# Design review: a nanobody against a Comamonas DUF4375 protein

The starting design is a 121-residue nanobody, modelled against a largely helical face of a DUF4375 domain-containing protein from Comamonas.

Target sequence: MTAENSLPEDAVSHEELLDLGARLQQALKNRADPQQPVSQAVTDVMLAAFIARNLHQGGFAQLFFNAQGGYLREMADMLQNVNARNTLNLYERAVRVCLADKPGYQSFLASDFVSDSALKNALHEVSLDYFASGLQFELEAAAQLRLVCQQARIWLRQHSCL

Starting nanobody: QVQLQESGGGLVQAGGSLRLSCAASGRSIDDLDMGWYRQAPGKERELVATINFLDITKYADSVRGRFTIARDNAKNTVYLQMNSLNPEDTAVYYCNAVRPRFLGLGAEEYWGQGTQVTVSS

Predicted starting complex, target first:
Amino acid sequence: MTAENSLPEDAVSHEELLDLGARLQQALKNRADPQQPVSQAVTDVMLAAFIARNLHQGGFAQLFFNAQGGYLREMADMLQNVNARNTLNLYERAVRVCLADKPGYQSFLASDFVSDSALKNALHEVSLDYFASGLQFELEAAAQLRLVCQQARIWLRQHSCL
Amino acid sequence: QVQLQESGGGLVQAGGSLRLSCAASGRSIDDLDMGWYRQAPGKERELVATINFLDITKYADSVRGRFTIARDNAKNTVYLQMNSLNPEDTAVYYCNAVRPRFLGLGAEEYWGQGTQVTVSS
Repeated sequence: MTAENSLPEDAVSHEELLDLGARLQQALKNRADPQQPVSQAVTDVMLAAFIARNLHQGGFAQLFFNAQGGYLREMADMLQNVNARNTLNLYERAVRVCLADKPGYQSFLASDFVSDSALKNALHEVSLDYFASGLQFELEAAAQLRLVCQQARIWLRQHSCL
Repeated sequence: QVQLQESGGGLVQAGGSLRLSCAASGRSIDDLDMGWYRQAPGKERELVATINFLDITKYADSVRGRFTIARDNAKNTVYLQMNSLNPEDTAVYYCNAVRPRFLGLGAEEYWGQGTQVTVSS
């Protein structure tokens, strides 16, 4: 039986990130004042969990389909803030693919996701480069993502006591 | 924080044309859905036209074919070209900018203070 806990001590695992993201999302949903600003750390963890889940599930096509145009600049800013330079480069390439074909992007966002298209194929090429490079966003962001997650956990403790 | 400032309203004779402008400041509008609404005296505010972040437009049936919404992201401005105006178009016209809630993160919604359009017969 091989050991499964090979991640560096300062890394945030995929499962830990998604769990924290889900708990933050529930806390945001339960807020008394949904217009109250949230901390940058909470925003960054929510976006990091979203990116990690969607890249794992279906690459950049899944990511942009589920984002539906939301928070695209903030996702790039978060990737820069956590020093995920290679993931950021691929993310920005995928954004350029979408914006270079706005009618195709509109059709893609309005589609059932399953239908093939030139835009989906172009996004798939970016996804293949992400997977072929051996990138795992969480490992690339390691220590900086851990610090951001620690700050978000402080917020969560302060706002999940009912 | 976005501030929206409408201009271009005024008095015009029936059959005439006006172009309304909505200049945004405080942030780029390139990822916002923009729109024009109007409210005549004693009536509820109603949608006139929208243009989403990908430049997809929608129009109220009462203005289709006469009004055109356009976005100029380089000038951070959205326009409403109004042709073949009639007295029923008389209203205060409001600019709107919106980004919906995402993952429980905050929505953005902004309104201008409005510009009066009066169409005389």

All structures and binding effects described here are computed predictions, not laboratory measurements. Numbering runs sequentially along each chain and follows no antibody scheme.

CDR3 lays Phe102, Leu103 and Leu105 across a hydrophobic patch that includes target Met46, Leu47, Phe50 and Tyr71, while its Arg99 forms a salt bridge with target Glu74. In CDR2, Phe53 meets target Gly69, and Leu54 rests against target Lys102, Tyr105 and Gln106. CDR1 places Arg27 near target Arg73 and Asp31 near target Glu74, both pairings of like charge.

Each step mutates the best design so far, called the template.

## Step 1: L103I and G104P

The predicted effect of L103I with G104P on binding is strongly unfavorable. In the template's CDR3, Leu103 lies against target Met46 and Phe50, and Gly104 grazes target Leu28 and Arg31. The variant cannot be placed reliably. Isoleucine's branching or proline's rigid backbone may distort the loop, but their effects cannot be separated. Neither is kept.

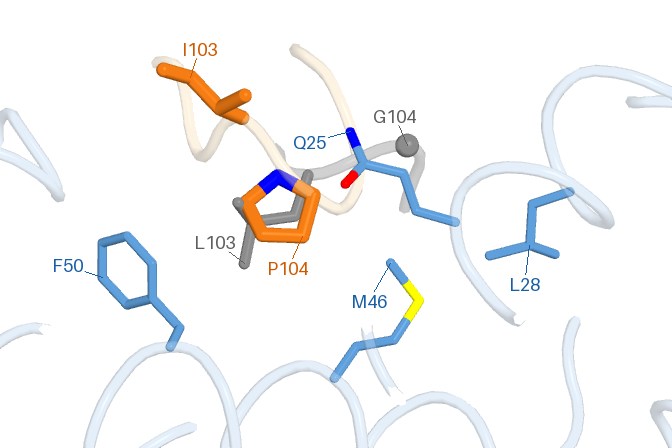
L103I and G104P beside target Gln25, Leu28, Met46 and Phe50, with old side chains gray, new ones orange and target residues blue. Here and below, any dashes link polar atoms that lie close in one sampled model; only those that persist from model to model count as bonds in the text.

## Step 2: L32Y

With L32Y, predicted binding comes out far weaker than for the template. Leu32 in CDR1 has no stable contact with the target, and the variant's placement is uncertain, so contacts do not explain the loss. Leucine stays.

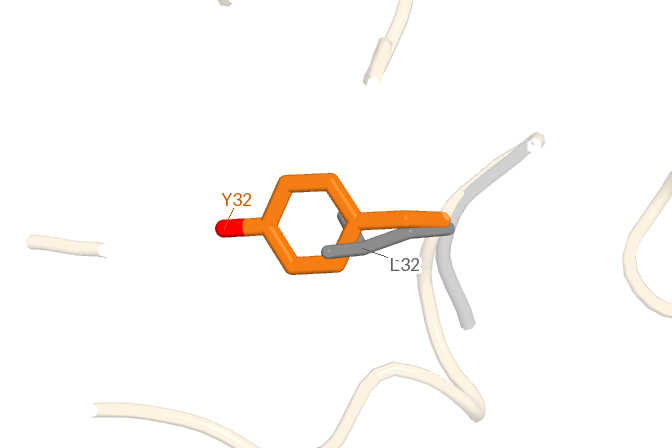
L32Y laid onto the earlier design's pose, with no target residue close enough to draw.

## Step 3: G106P

G106P reads as a gain for predicted binding. Gly106 in CDR3 offers only a backbone hydrogen bond to target Tyr71. Proline keeps that bond and adds contact with target Gln35, and its ring may also steady the loop.

CDR1 engages too: Arg27 gains contact with target Arg73 and a salt bridge to target Glu74, while Asp31 reaches target Leu72. G106P enters the template.

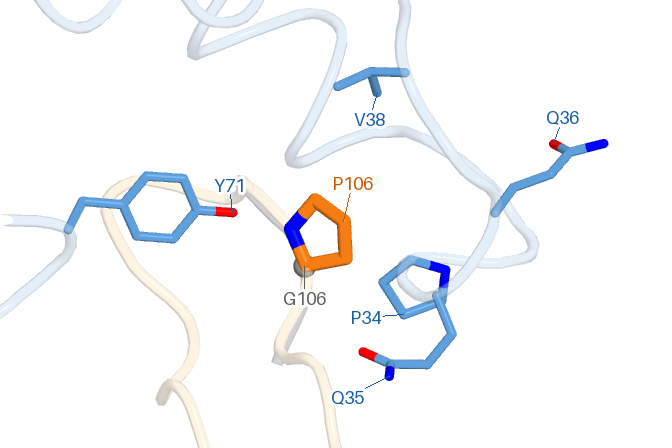
G106P with target Pro34, Gln35, Gln36, Val38 and Tyr71.

## Step 4: L54V

Next to the template, the L54V variant is predicted to bind better. Both side chains at this CDR2 position rest on target Tyr105 and Gln106, while binder Leu105 picks up target Leu47. The shorter valine may let the nanobody settle more snugly without giving up nonpolar contact. L54V is carried forward.

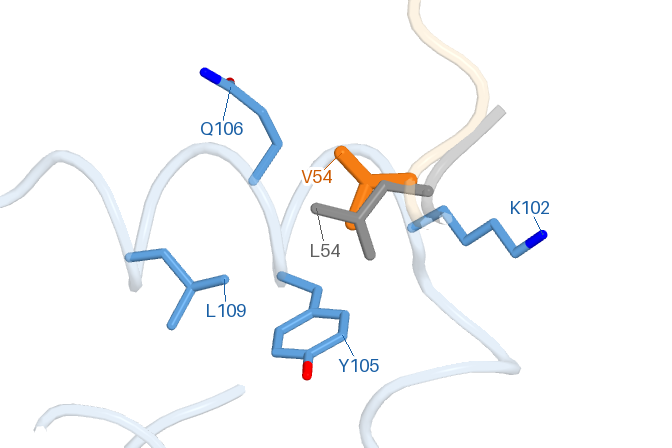
L54V with target Lys102, Tyr105, Gln106 and Leu109.

## Step 5: F102L

F102L is flagged as looser than the template in the prediction. Phe102 in CDR3 sits among target Leu47, Phe50, Ala67, Gly70, Tyr71 and Met75. Of these, leucine retains only Phe50, Ala67 and Tyr71, suggesting that it cannot fill the space the broad ring occupies. Other contacts lapse as well, including binder Leu105 with target Leu28. The template keeps phenylalanine.

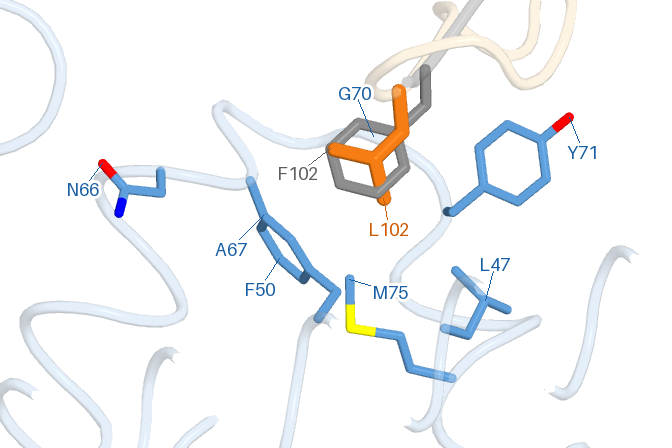
F102L among target Leu47, Phe50, Ala67, Gly70, Tyr71 and Met75.

## Step 6: V54D

For V54D, the computed call on binding is strongly unfavorable. Where valine nestles against target Tyr105 and Gln106, aspartate only brushes target Lys102 and Gln106, and binder Leu105 loses target Leu47. A carboxylate is probably costly to strip of water here, and no salt bridge with the nearby lysine appears in return. Valine stays.

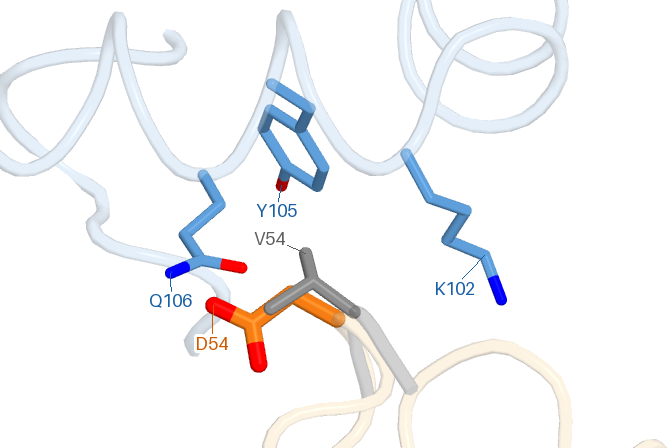
V54D with target Lys102, Tyr105 and Gln106.

## Step 7: D31Y and P100W

With D31Y and P100W, modelled binding comes out far weaker. In the template, Asp31 of CDR1 touches target Leu72 and hydrogen-bonds to the backbone of target Arg73, while Pro100 of CDR3 skims target Tyr71. The variant has no dependable pose. Added bulk, the loss of that bond or a slacker CDR3 could each be responsible. Both mutations are dropped.

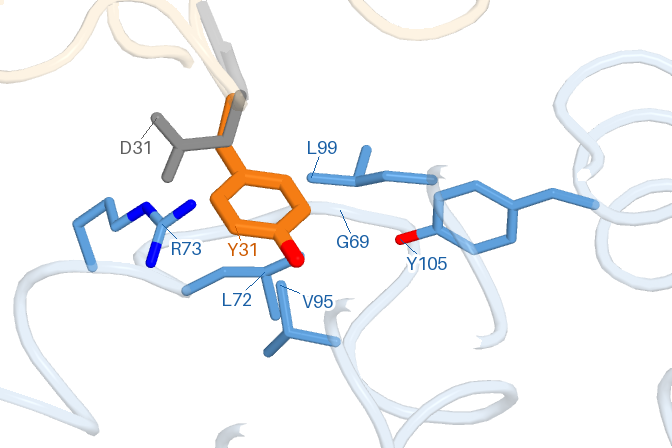
D31Y laid onto the earlier design's pose, near target Gly69, Leu72, Arg73, Val95, Leu99 and Tyr105.

## Step 8: R101N and L105Y

R101N with L105Y amounts to a large loss for predicted binding. In CDR3, Arg101 hardly reaches target Pro34, whereas Leu105 is surrounded by target Leu28, Thr43, Met46, Leu47 and Tyr71. A larger, hydroxyl-bearing ring may suit that greasy pocket poorly, but the variant's position is unresolved and neither mutation is isolated. The template is unchanged.

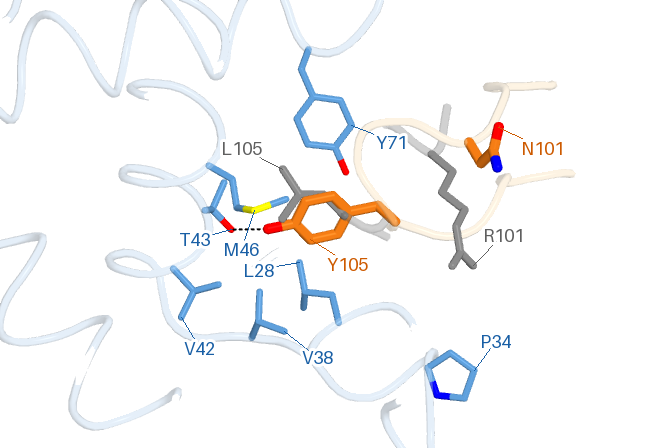
L105Y and R101N with target Leu28, Pro34, Thr43, Met46 and Tyr71.

## Step 9: R99Y

Compared with the template, the R99Y variant is expected to bind far worse. Arg99 in CDR3 lies along target Tyr71 and Glu74, hydrogen-bonding to the first and forming a salt bridge with the second. Neutral tyrosine cannot replace that charge pair, which plausibly explains why no convincing complex emerges. Arginine stays.

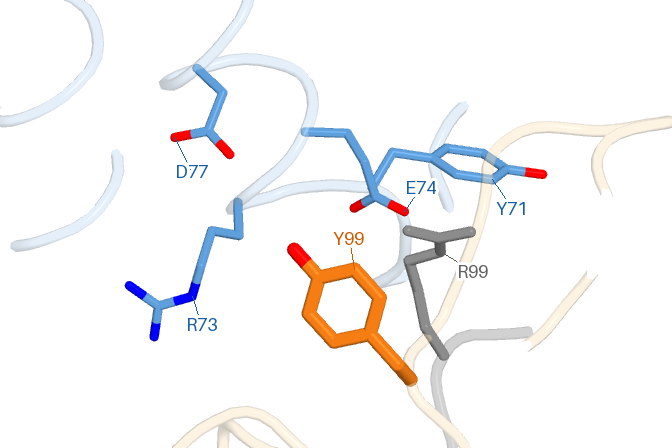
R99Y with target Tyr71, Arg73, Glu74 and Asp77.

## Step 10: L105W

L105W registers as looser than the template in the model. Tryptophan meets the same target residues as leucine, and the losses appear in CDR1: Arg27 parts from target Arg73 and Glu74, and Asp30 from target Leu99. The pocket seems to admit the larger ring only by shifting the rest of the nanobody. Leucine is retained.

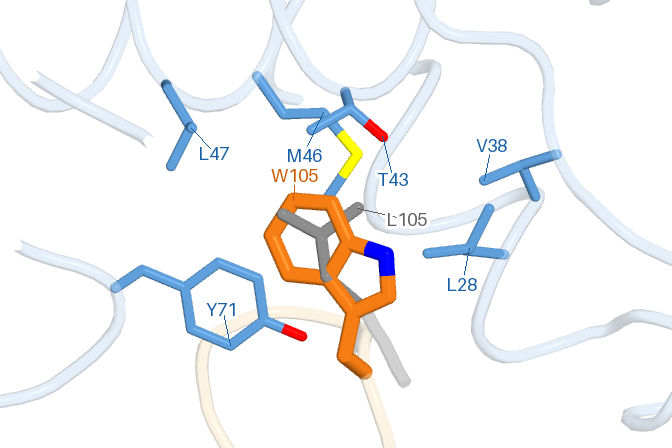
L105W among target Leu28, Val38, Thr43, Met46, Leu47 and Tyr71.

## Step 11: P106K

The verdict on P106K is strongly unfavorable for predicted binding. Binder Pro106 supplies contact with target Gln35 and a backbone hydrogen bond to target Tyr71, whereas the lysine variant finds no reliable placement. Lost rigidity is unlikely to be the whole cause, since glycine supports a pose, so lysine's length or charge probably matters too. Proline stays.

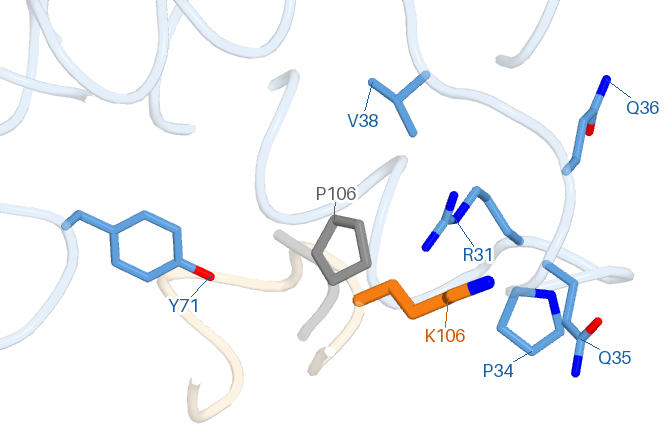
P106K with target Arg31, Pro34, Gln35, Gln36, Val38 and Tyr71.

## Step 12: D30Y and R99Y

With D30Y and R99Y, computed binding comes out far weaker. In the template, binder Asp30 touches target Leu99, and binder Arg99 holds target Tyr71 and Glu74. The variant's contacts are too uncertain to read. R99Y alone produces a large loss in step 9, so this says little about D30Y. Neither is adopted.

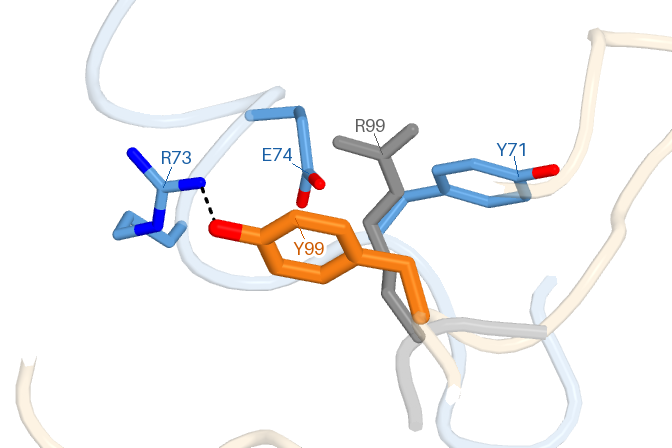
R99Y with target Tyr71, Arg73 and Glu74.

## Step 13: F53L and E108R

F53L with E108R counts as a gain for predicted binding. In CDR2, leucine keeps phenylalanine's contacts with target Gly69 and Tyr105 but gives up target Leu109. Position 108 in CDR3 makes no lasting contact before or after. A trimmer side chain or the longer-range effect of reversing a charge could help, but the contacts do not say which. Both mutations join the template.

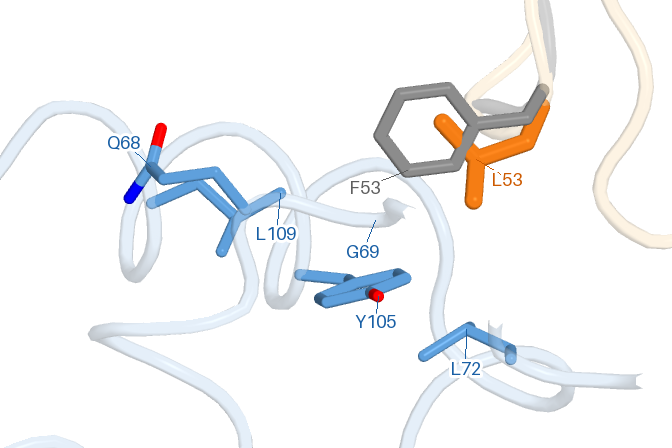
F53L with target Gln68, Gly69, Leu72, Tyr105 and Leu109.

## Step 14: L32Y

Next to the updated template, the L32Y variant is predicted to bind far worse. Position 32 still makes no stable target contact, but its CDR1 neighbors rearrange. Arg27 loses its salt bridge to target Glu74, and Asp31 gains contact with target Arg73 while losing both its packing and its hydrogen bond with target Leu72. Together with step 2, this suggests that binder Leu32 supports the loop's shape, and it is kept.

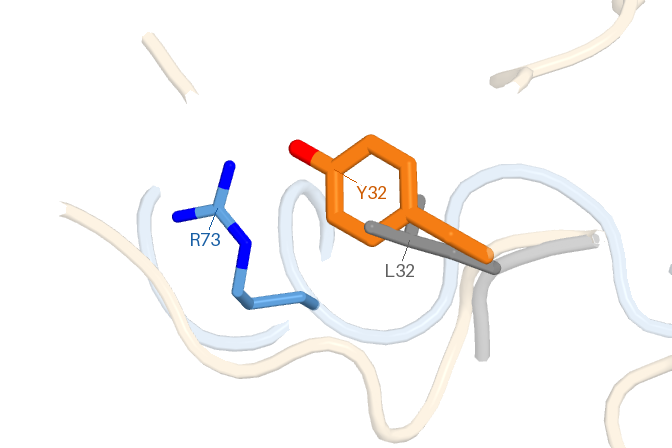
L32Y with target Arg73.

## Step 15: D31L

D31L is flagged as looser than the template in the prediction. Binder Asp31 hydrogen-bonds to the backbone of target Leu72 and Arg73, despite the like charge of target Glu74 nearby. Leucine touches target Leu72, Arg73, Val95 and Leu99, and binder Arg27 gains a salt bridge to target Asp77, but those hydrogen bonds disappear. They apparently outweigh the added contacts. Aspartate stays.

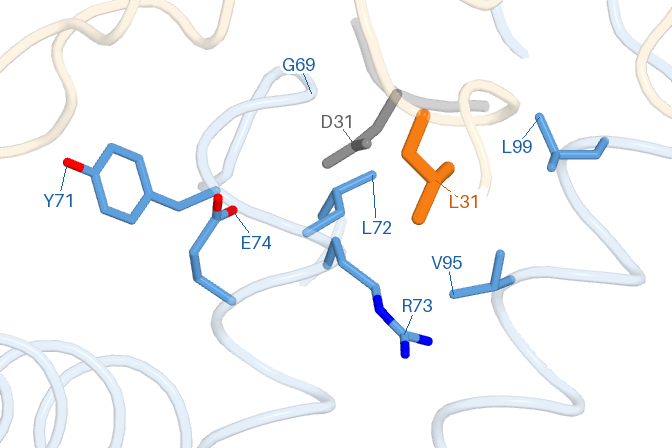
D31L with target Leu72, Arg73, Glu74, Val95 and Leu99.

## The resulting design and what the target favors

The best design comes from step 13 and carries F53L, L54V, G106P and E108R. It is predicted to bind far better than the start, with a confidently modelled interface.

Final sequence: QVQLQESGGGLVQAGGSLRLSCAASGRSIDDLDMGWYRQAPGKERELVATINLVDITKYADSVRGRFTIARDNAKNTVYLQMNSLNPEDTAVYYCNAVRPRFLGLPAREYWGQGTQVTVSS

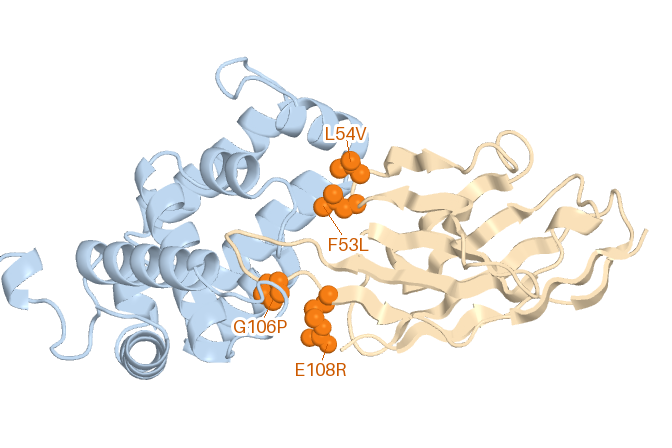
The whole final complex, with the target pale blue, the binder pale orange and side chains that differ from the start as orange spheres.

The predictions favor a hydrophobic CDR3 fitted around target Leu47, Phe50 and Tyr71, with an aromatic ring at binder position 102, leucine at 105 and proline at 106. Binder Leu103 and Gly104 are best left alone, although they are tested only together. In CDR2, compact nonpolar residues suit the surface around target Tyr105, with firmer evidence for Val54 than for Leu53.

Polar anchors border this core. Binder Arg99 and Arg27 pair with target Glu74, and binder Asp31 bonds to the adjacent target backbone. Binder Asp55 also pairs with target Lys102, though no step tests it.

The predictions argue against aspartate at binder position 54, lysine at 106, large rings at 32 or 105, and trading the polar bonds at 31 or 99 for hydrophobic bulk.